The target is a DUF3253 domain-containing protein from Methylovirgula sp. 4M-Z18.

Target sequence: MDDILIAMCADVGAEKTIDPIAAAKAAGEARGGDELAWRSLLTEVRQTAVGLARQGKLVIYRKGKPADPDDFRGVYRIGLPRSE

Starting minibinder: PSALERAINDIVRRVAELQRRHPSVDVDDLLLVALYYGAQFREAVRAGSPDQARIARFLLSYMRQVFPRLSPAQQRELRDIIRRAEALLRRAEQ

In silico complex, binder last:
């Protein structure tokens, strides 16, 4: 899961973010699952993104802004750290 | 808009309200899924696509998978709207 998130965020670049559902779909496909396999992977995507954000490798974004990986709610996106 | 269309739109709205009132990881993920299928459903309706029923089925089946993990308060908020949408979908699939 880590490699999928990192590669997808790298592919879109630091100025863009990825949808957690897109990441779950990529993971489901890579694991040989059907078109609905991603629905059971959303929790793993969230946990993996939080773990990588705690390590400073990725960032959880809400409403276009970095969010605290230990205290965020609602819809989110995933991206590379940005130099501000 | 059809009765099924109104029911699916109502589900998306109710899940968003639930996320604000009774947040949890399961409801946050449900909101992600509801917005995703809600947008697909709206586009299928706009295009006159036969996929409307299939997309509604995907959303409702996910909601049923998540439902047992929800709290009693969260379940009470969603139970009747899920049942209504399922009934409308069964009629549309016949």
């Amino acid at each position: 899961m880590d490699d999928i998130l990192i590669a997808m965020c790298a592919d879109v670049g630091a100025e863009k973010t990825i949808d957690p559902i897109a990441a779950a779909k990529a993971a489901g496909e890579a694991r040989g699952g059907d078109e609905l396999a991603w629905r059971s992977l959303l929790t793993e995507v969230r946990q993996t993104a939080v773990g990588l954000a705690r390590q400073g490798k990725l960032v959880i974004y809400r409403k276009g802004k970095p969010a605290d990986p230990d205290d965020f709610r609602g819809v989110y996106r995933i991206g590379l750290p940005r130099s501000e | 808009p059809s009765a099924l269309e109104r029911a699916i739109n109502d589900i998306v709205r109710r899940v968003a309200e639930l996320q604000r009132r009774h947040p949890s990881v399961d409801v946050d993920d449900l909101l992600l899924v509801a917005l995703y299928y809600g947008a697909q459903f709206r586009e299928a309706v706009r295009a006159g696509s036969p996929d409307q029923a299939r997309i509604a089925r995907f959303l409702l089946s996910y909601m049923r998978q998540v439902f047992p993990r929800l709290s009693p308060a969260q379940q009470r908020e969603l139970r009747d709207i899920i049942r209504r949408a399922e009934a409308l979908l069964r009629r549309a699939e016949q």

All the structures here are models, and the effects on binding are estimated from them without any experimental test.

## Y62N

We begin in the binder's third helix with Y62N, at a tyrosine that rests against the target's R39. The predicted effect is strongly negative. The variant has no reliable docked position, so we cannot read new contacts from it. Asparagine is probably too small to replace the broad surface that a ring offers an arginine.

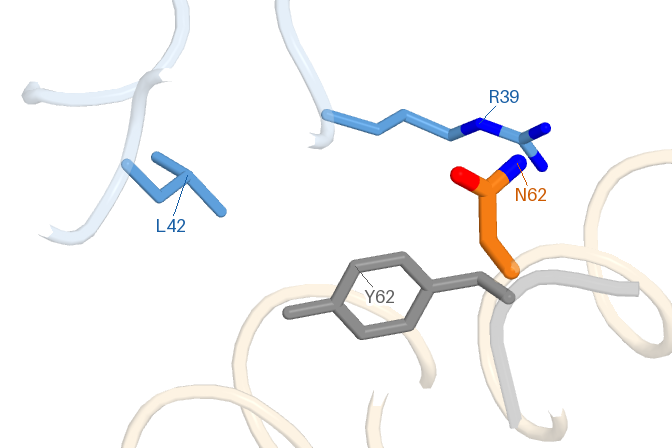
Y62N near target R39 and L42, with the variant overlaid on the earlier pose, the old side chain gray, the new one orange and target residues blue. The close-ups each come from a single predicted structure, whose polar contacts are dashed; the discussion ignores those that don't recur across predictions.

## Q19D

Now to the first helix, where Q19D replaces a glutamine lying against the target's loop residue G74. Here the predicted effect is negative. The aspartate forms a salt bridge and a backbone hydrogen bond with target R73, but it leaves G74, and binder D28 stops packing on R73. The new charge pair apparently does not repay what the shorter side chain gives up.

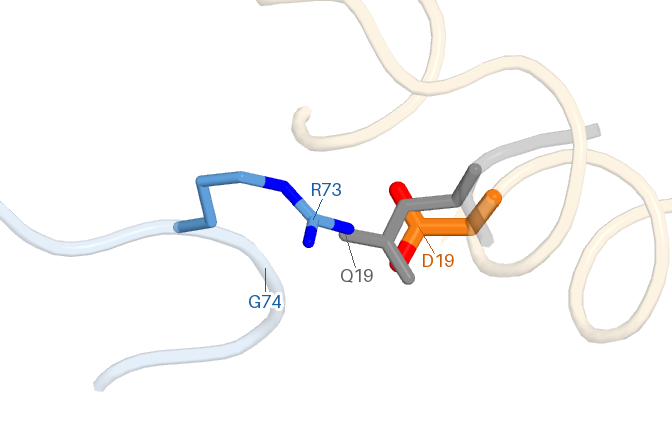
Q19D beside target R73 and G74.

## V25K

In the second helix, V25 sits against the target's R46. Making V25K has a large negative predicted effect, and the binder finds no dependable placement. A likely reason is that we have traded a small nonpolar neighbor of the arginine for a long side chain of the same charge.

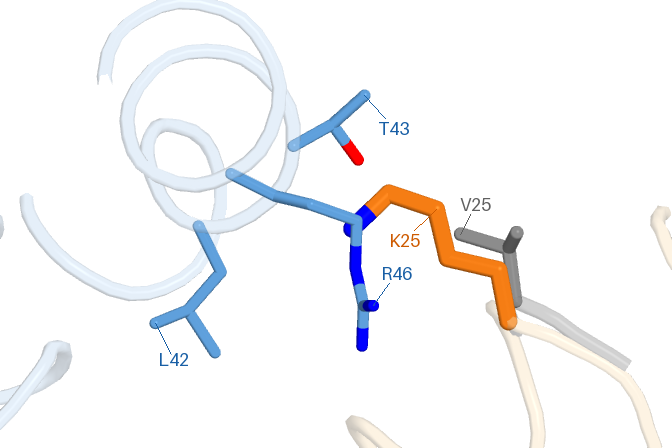
V25K overlaid on the earlier pose, with target L42, T43 and R46.

## M63L

M63L changes a third-helix methionine that makes no consistent contact with the target. The predicted effect is positive, and this variant becomes the running best. Leucine makes no consistent contact either, though binder Y37 gains a hydrogen bond to target R39. The benefit may come indirectly, through how the binder's helices settle together.

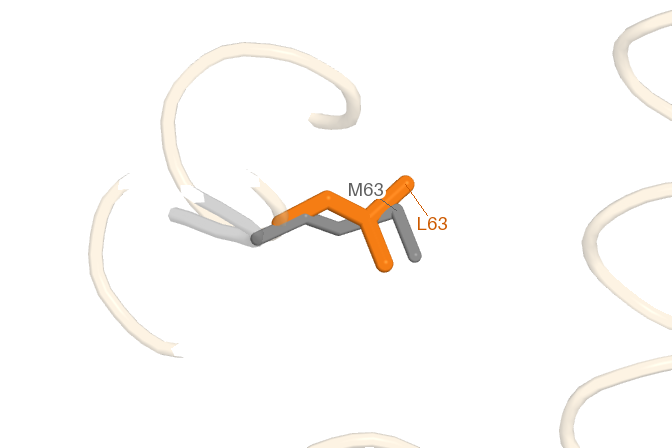
M63L, with no target residue near enough to draw.

## L32S

Keeping L63, we try L32S. This second-helix leucine lies on the target's V75 and Y76. The predicted effect is sharply negative. Serine only grazes target I21 and V75, while binder Q19 leaves G74 and binder Y37 loses its hydrogen bond to R39. A small polar group presumably leaves this hydrophobic patch poorly covered.

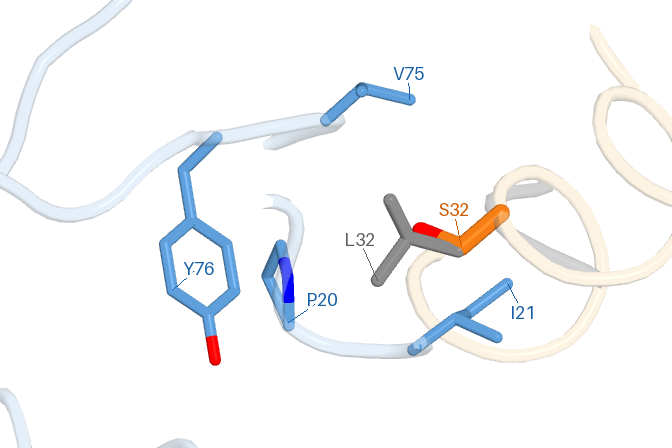
L32S among target P20, I21, V75 and Y76.

## D29N

One turn back along the helix is D29N. The aspartate touches target L42 and forms a salt bridge with R46. We get a large positive predicted effect, and a new running best.

Asparagine keeps the L42 contact and hydrogen-bonds to target T43. Notice that R46 still has a partner, because binder D28 takes over the salt bridge, although binder L32 slips off Y76. A neutral amide may be easier to bury beside a leucine than a charged group is, especially when a neighbor can supply the charge.

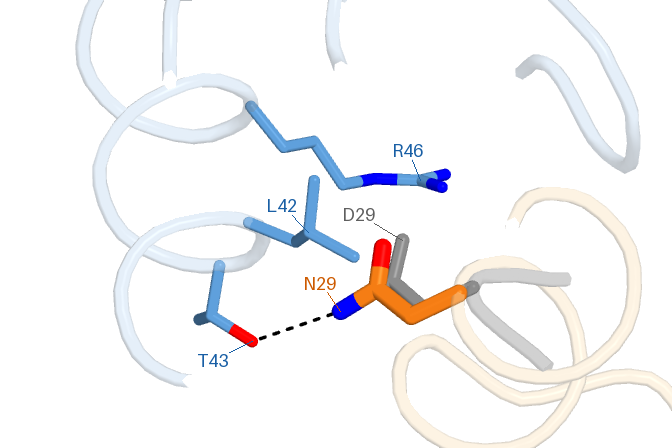
D29N with target L42, T43 and R46.

## P23G

With L63 and N29 in place, we make P23G in the loop between the first two helices, where the proline leans on target R73. The predicted effect is neutral, so the running best stays. Glycine hardly reaches R73, which suggests that this contact contributes little.

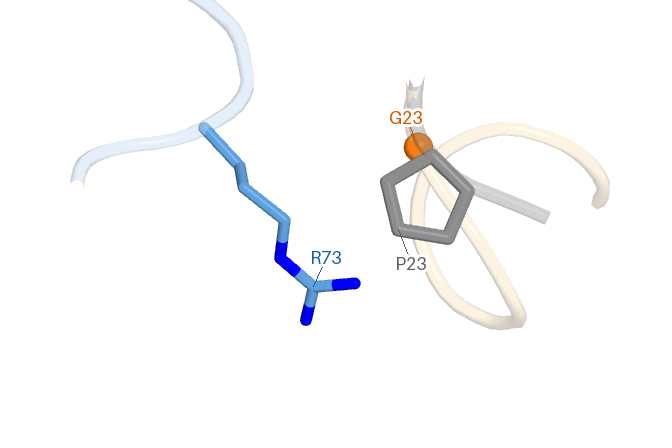
P23G next to target R73.

## L32Y

Back to binder position 32 for L32Y. In the running best, the leucine covers target P20 and V75. This edit comes out with a negative predicted effect. Tyrosine adds contacts with I21 and Y76 and hydrogen-bonds to the Y76 backbone, and binder Y36 gains packing on target K25. But binder Q19 comes off G74, and D28 off R73. The larger ring may be pushing its neighbors away from the target's loop.

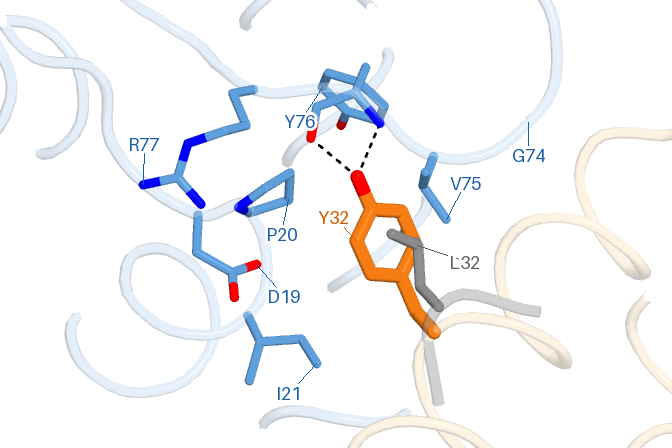
L32Y with nearby target residues, including P20, I21, V75 and Y76.

## D28V

Next is D28V. This second-helix aspartate pairs with target R46, lies against R73 and G74, and hydrogen-bonds to the G74 backbone. The effect predicted for replacing it is strongly negative. Valine retains only the packing on G74, and added contact between binder Y36 and target K25 does not compensate. The acid probably matters because it ties a target helix and loop to the binder through polar bonds that valine cannot make.

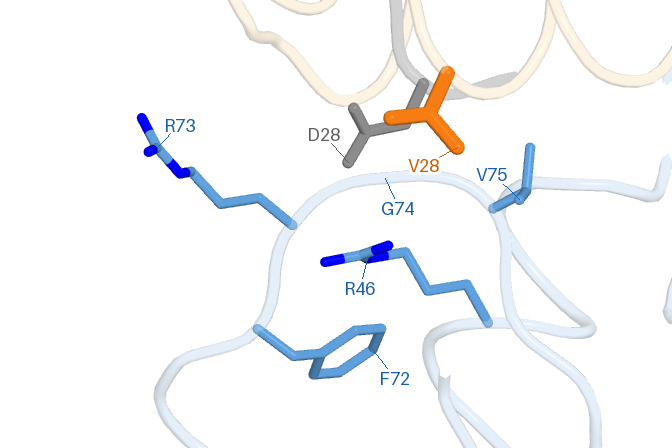
D28V amid target R46, F72, R73, G74 and V75.

## Q19E

Q19E returns us to the glutamine on target G74. The predicted effect is negligible, and we keep Q19. Glutamate stays on G74, hydrogen-bonds to its backbone and forms a salt bridge with R73. Compare the shorter aspartate: length seems to count for more than charge here, perhaps because an exposed salt bridge offers little over contact with water.

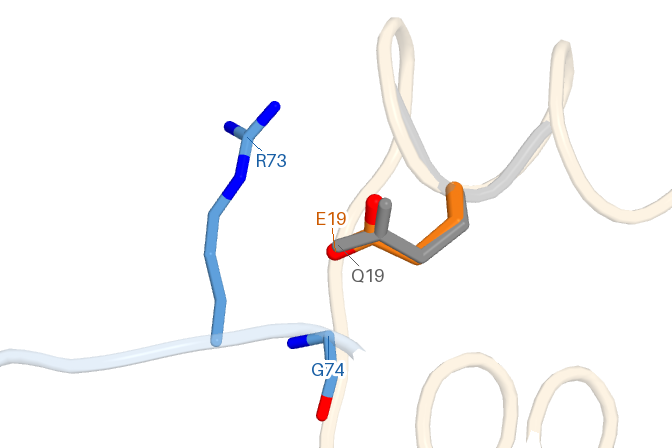
Q19E beside target R73 and G74.

## Y62Q

What about Y62Q, at the tyrosine lying on target R39? Its predicted effect is heavily negative. Glutamine both touches R39 and hydrogen-bonds to it, while binder Y37 loses its own hydrogen bond to that arginine. So reaching R39 is not enough, and the flat aromatic face is probably what counts.

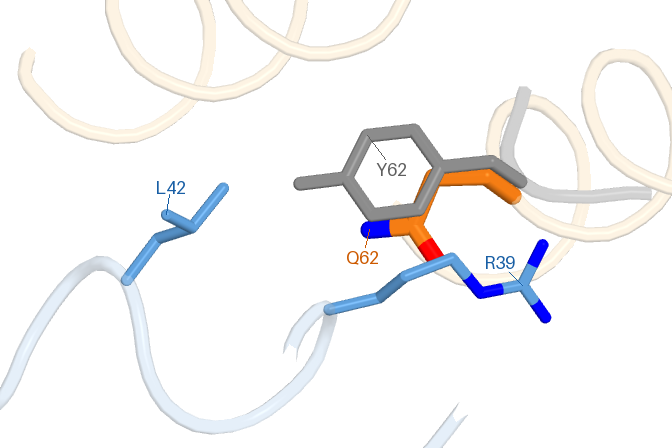
Y62Q with target R39 and L42.

## Y62V

Y62V puts a small nonpolar side chain in place of that same ring on target R39. We see a large negative predicted effect. Valine scarcely meets R39. Farther away, binder L32 regains Y76, but P23, D28 and L31 lose their packing on target R73, G74 and V75, respectively. The ring may therefore help seat the whole binder, something a small hydrophobic group seems unable to do.

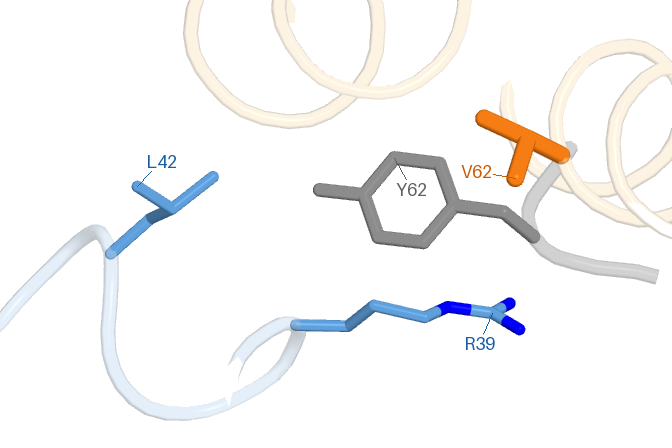
Y62V with target R39 and L42.

## P23V

With P23V we revisit the loop proline against target R73. The predicted effect is essentially nil, and proline stays. Valine keeps the R73 contact, while binder L32 loses touch with target P20. Together with the glycine result, this points to a tolerant position.

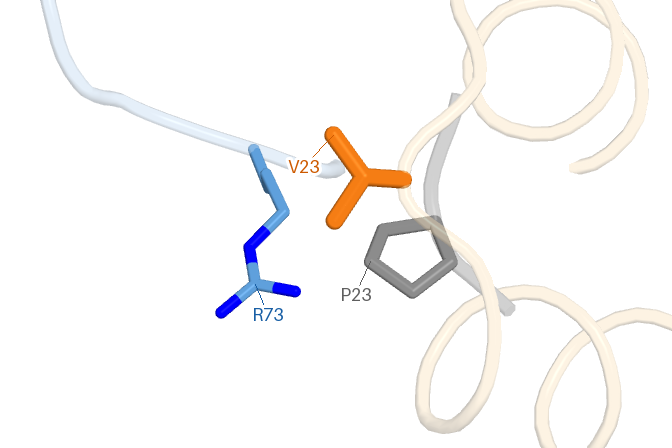
P23V next to target R73.

## L35A

L35A shortens a second-helix leucine that only brushes the target's V75. Negative is the predicted effect here. Alanine has no lasting target contact, but losing so light a touch hardly explains the result. The leucine may also support the binder's own packing.

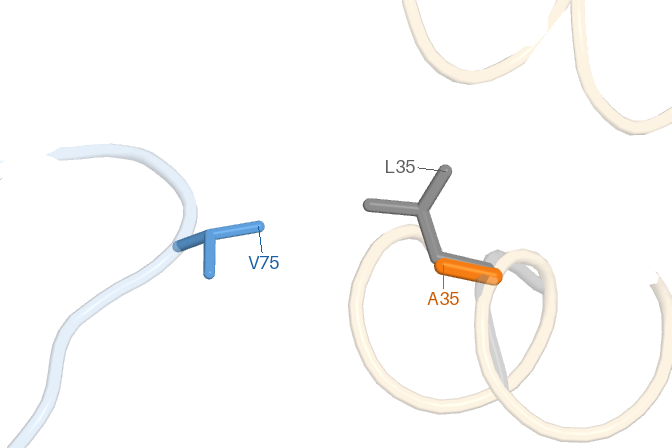
L35A near target V75.

## L35I+F58E

Now two edits together, L35I+F58E. Binder L35 brushes target V75, while F58, in the third helix, lies on target L36 and hydrogen-bonds to R39 through its backbone. For the pair, the predicted effect is positive, and both edits enter the running best.

Isoleucine still only brushes V75. Glutamate preserves the contacts that phenylalanine made, though it brings a like charge close to target E35. Elsewhere, binder L32 picks up Y76 and binder Y36 packs on K25. A slightly better seating could explain the gain, but we cannot assign it to either edit.

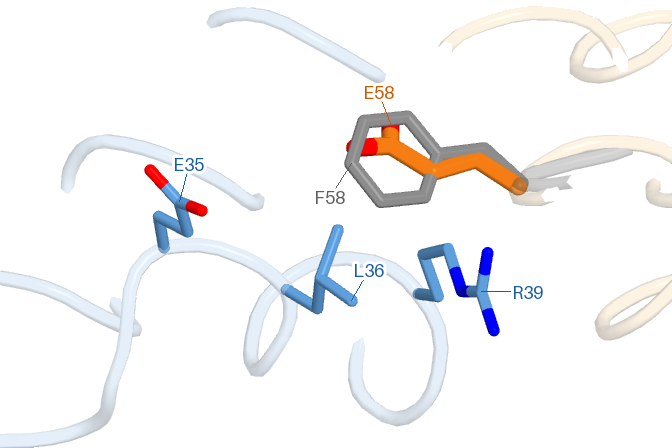
F58E, from L35I+F58E, with target E35, L36 and R39.

## L32Y in the new background

We apply L32Y to this updated binder, whose leucine covers target P20, V75 and Y76. The predicted effect is negative, and this time large. Tyrosine again adds I21 and a hydrogen bond to the Y76 backbone. Binder Q19 again leaves G74, binder Y37 comes off target W38, and E58 moves away from target E35. As before, the ring seems to win local contacts at the expense of the surrounding fit.

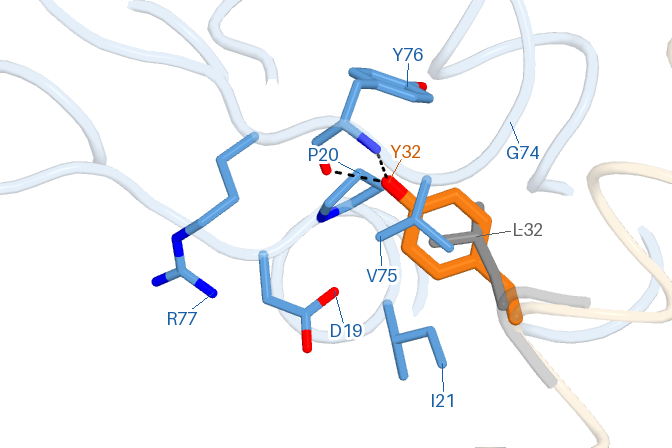
L32Y in the updated binder, with target residues including P20, I21, V75 and Y76.

## E58V

E58V replaces the glutamate that lies on target L36, near E35, with its backbone bonded to R39. Its predicted effect is negative. Valine keeps L36 and removes the like charge, but the bond to R39 goes.

Other contacts shift too. Binder Y36 loses its packing on target W38 and its hydrogen bond to K25, and Q19 leaves G74. Meanwhile, binder V33, Y36 and Y37 find target I21, D19 and K25, respectively. A short, branched side chain may seat this helix less well than either longer residue.

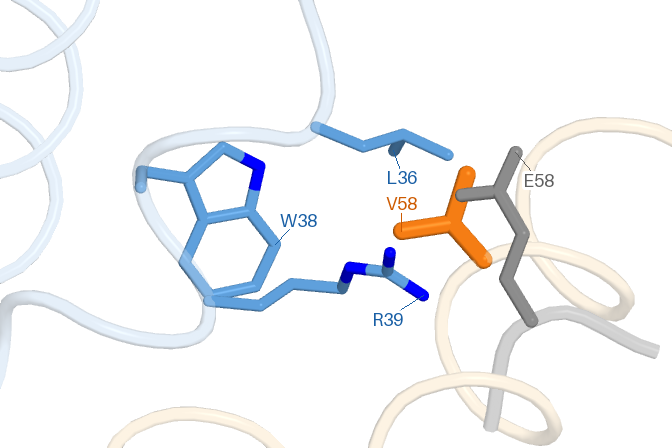
E58V with target L36, W38 and R39.

## P23G+Y62D

P23G+Y62D changes both the proline on target R73 and the tyrosine on target R39. Together they have a strongly negative predicted effect. Glycine makes no consistent contact, and aspartate lies against W38 instead of pairing with R39. Binder Y36 leaves W38, Y37 loses its hydrogen bond to R39, and E58 moves away from E35. Since P23G alone was neutral in an earlier background, Y62D is the likelier cause.

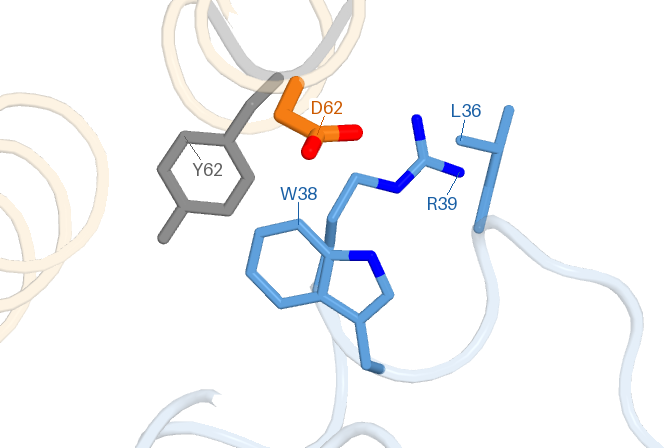
Y62D, from P23G+Y62D, with target L36, W38 and R39 and the old binder overlaid on the new pose.

## What this target wants

The best design overall carries D29N+L35I+F58E+M63L. Its predicted binding is much better than that of the starting design, and its interface is modeled with confidence.

Final sequence: PSALERAINDIVRRVAELQRRHPSVDVDNLLLVAIYYGAQFREAVRAGSPDQARIARELLSYLRQVFPRLSPAQQRELRDIIRRAEALLRRAEQ

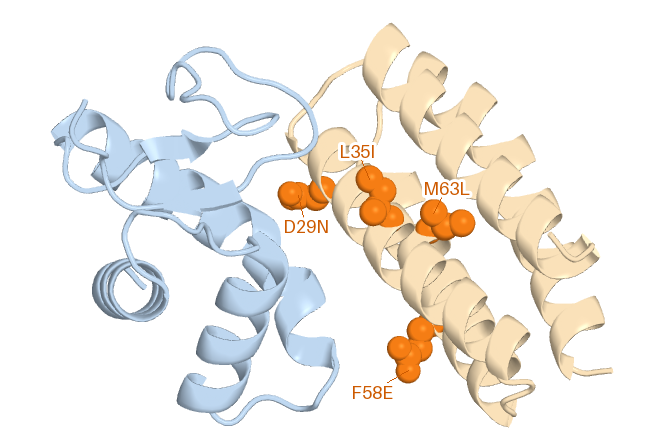
The final complex, with the target pale blue, the binder pale orange and the changed side chains as orange spheres.

So what do the predictions favor? In the binder's second helix, they favor an acid at 28 for target R46 and the G74 backbone, next to a neutral amide at 29 for L42 and T43. Position 32 does best with leucine on the target's P20, V75 and Y76, where serine appears too small and tyrosine too bulky. Valine suits position 25 beside R46, and lysine is to be avoided there. Binder L31, V33, Y36 and Y37 complete this face, covering target V75, W38, I21, K25 and R39, though none was varied.

In the third helix, the predictions strongly favor keeping tyrosine at 62 against target R39, since every replacement tried fares far worse. They also prefer leucine to methionine at 63, glutamate to valine at 58, and a larger aliphatic side chain to alanine at 35 in the second helix. At the edge, position 19 accepts glutamine or glutamate but disfavors aspartate, and 23 is forgiving. An extra hydrogen bond or salt bridge is not predicted to help when it comes at the cost of the surrounding fit.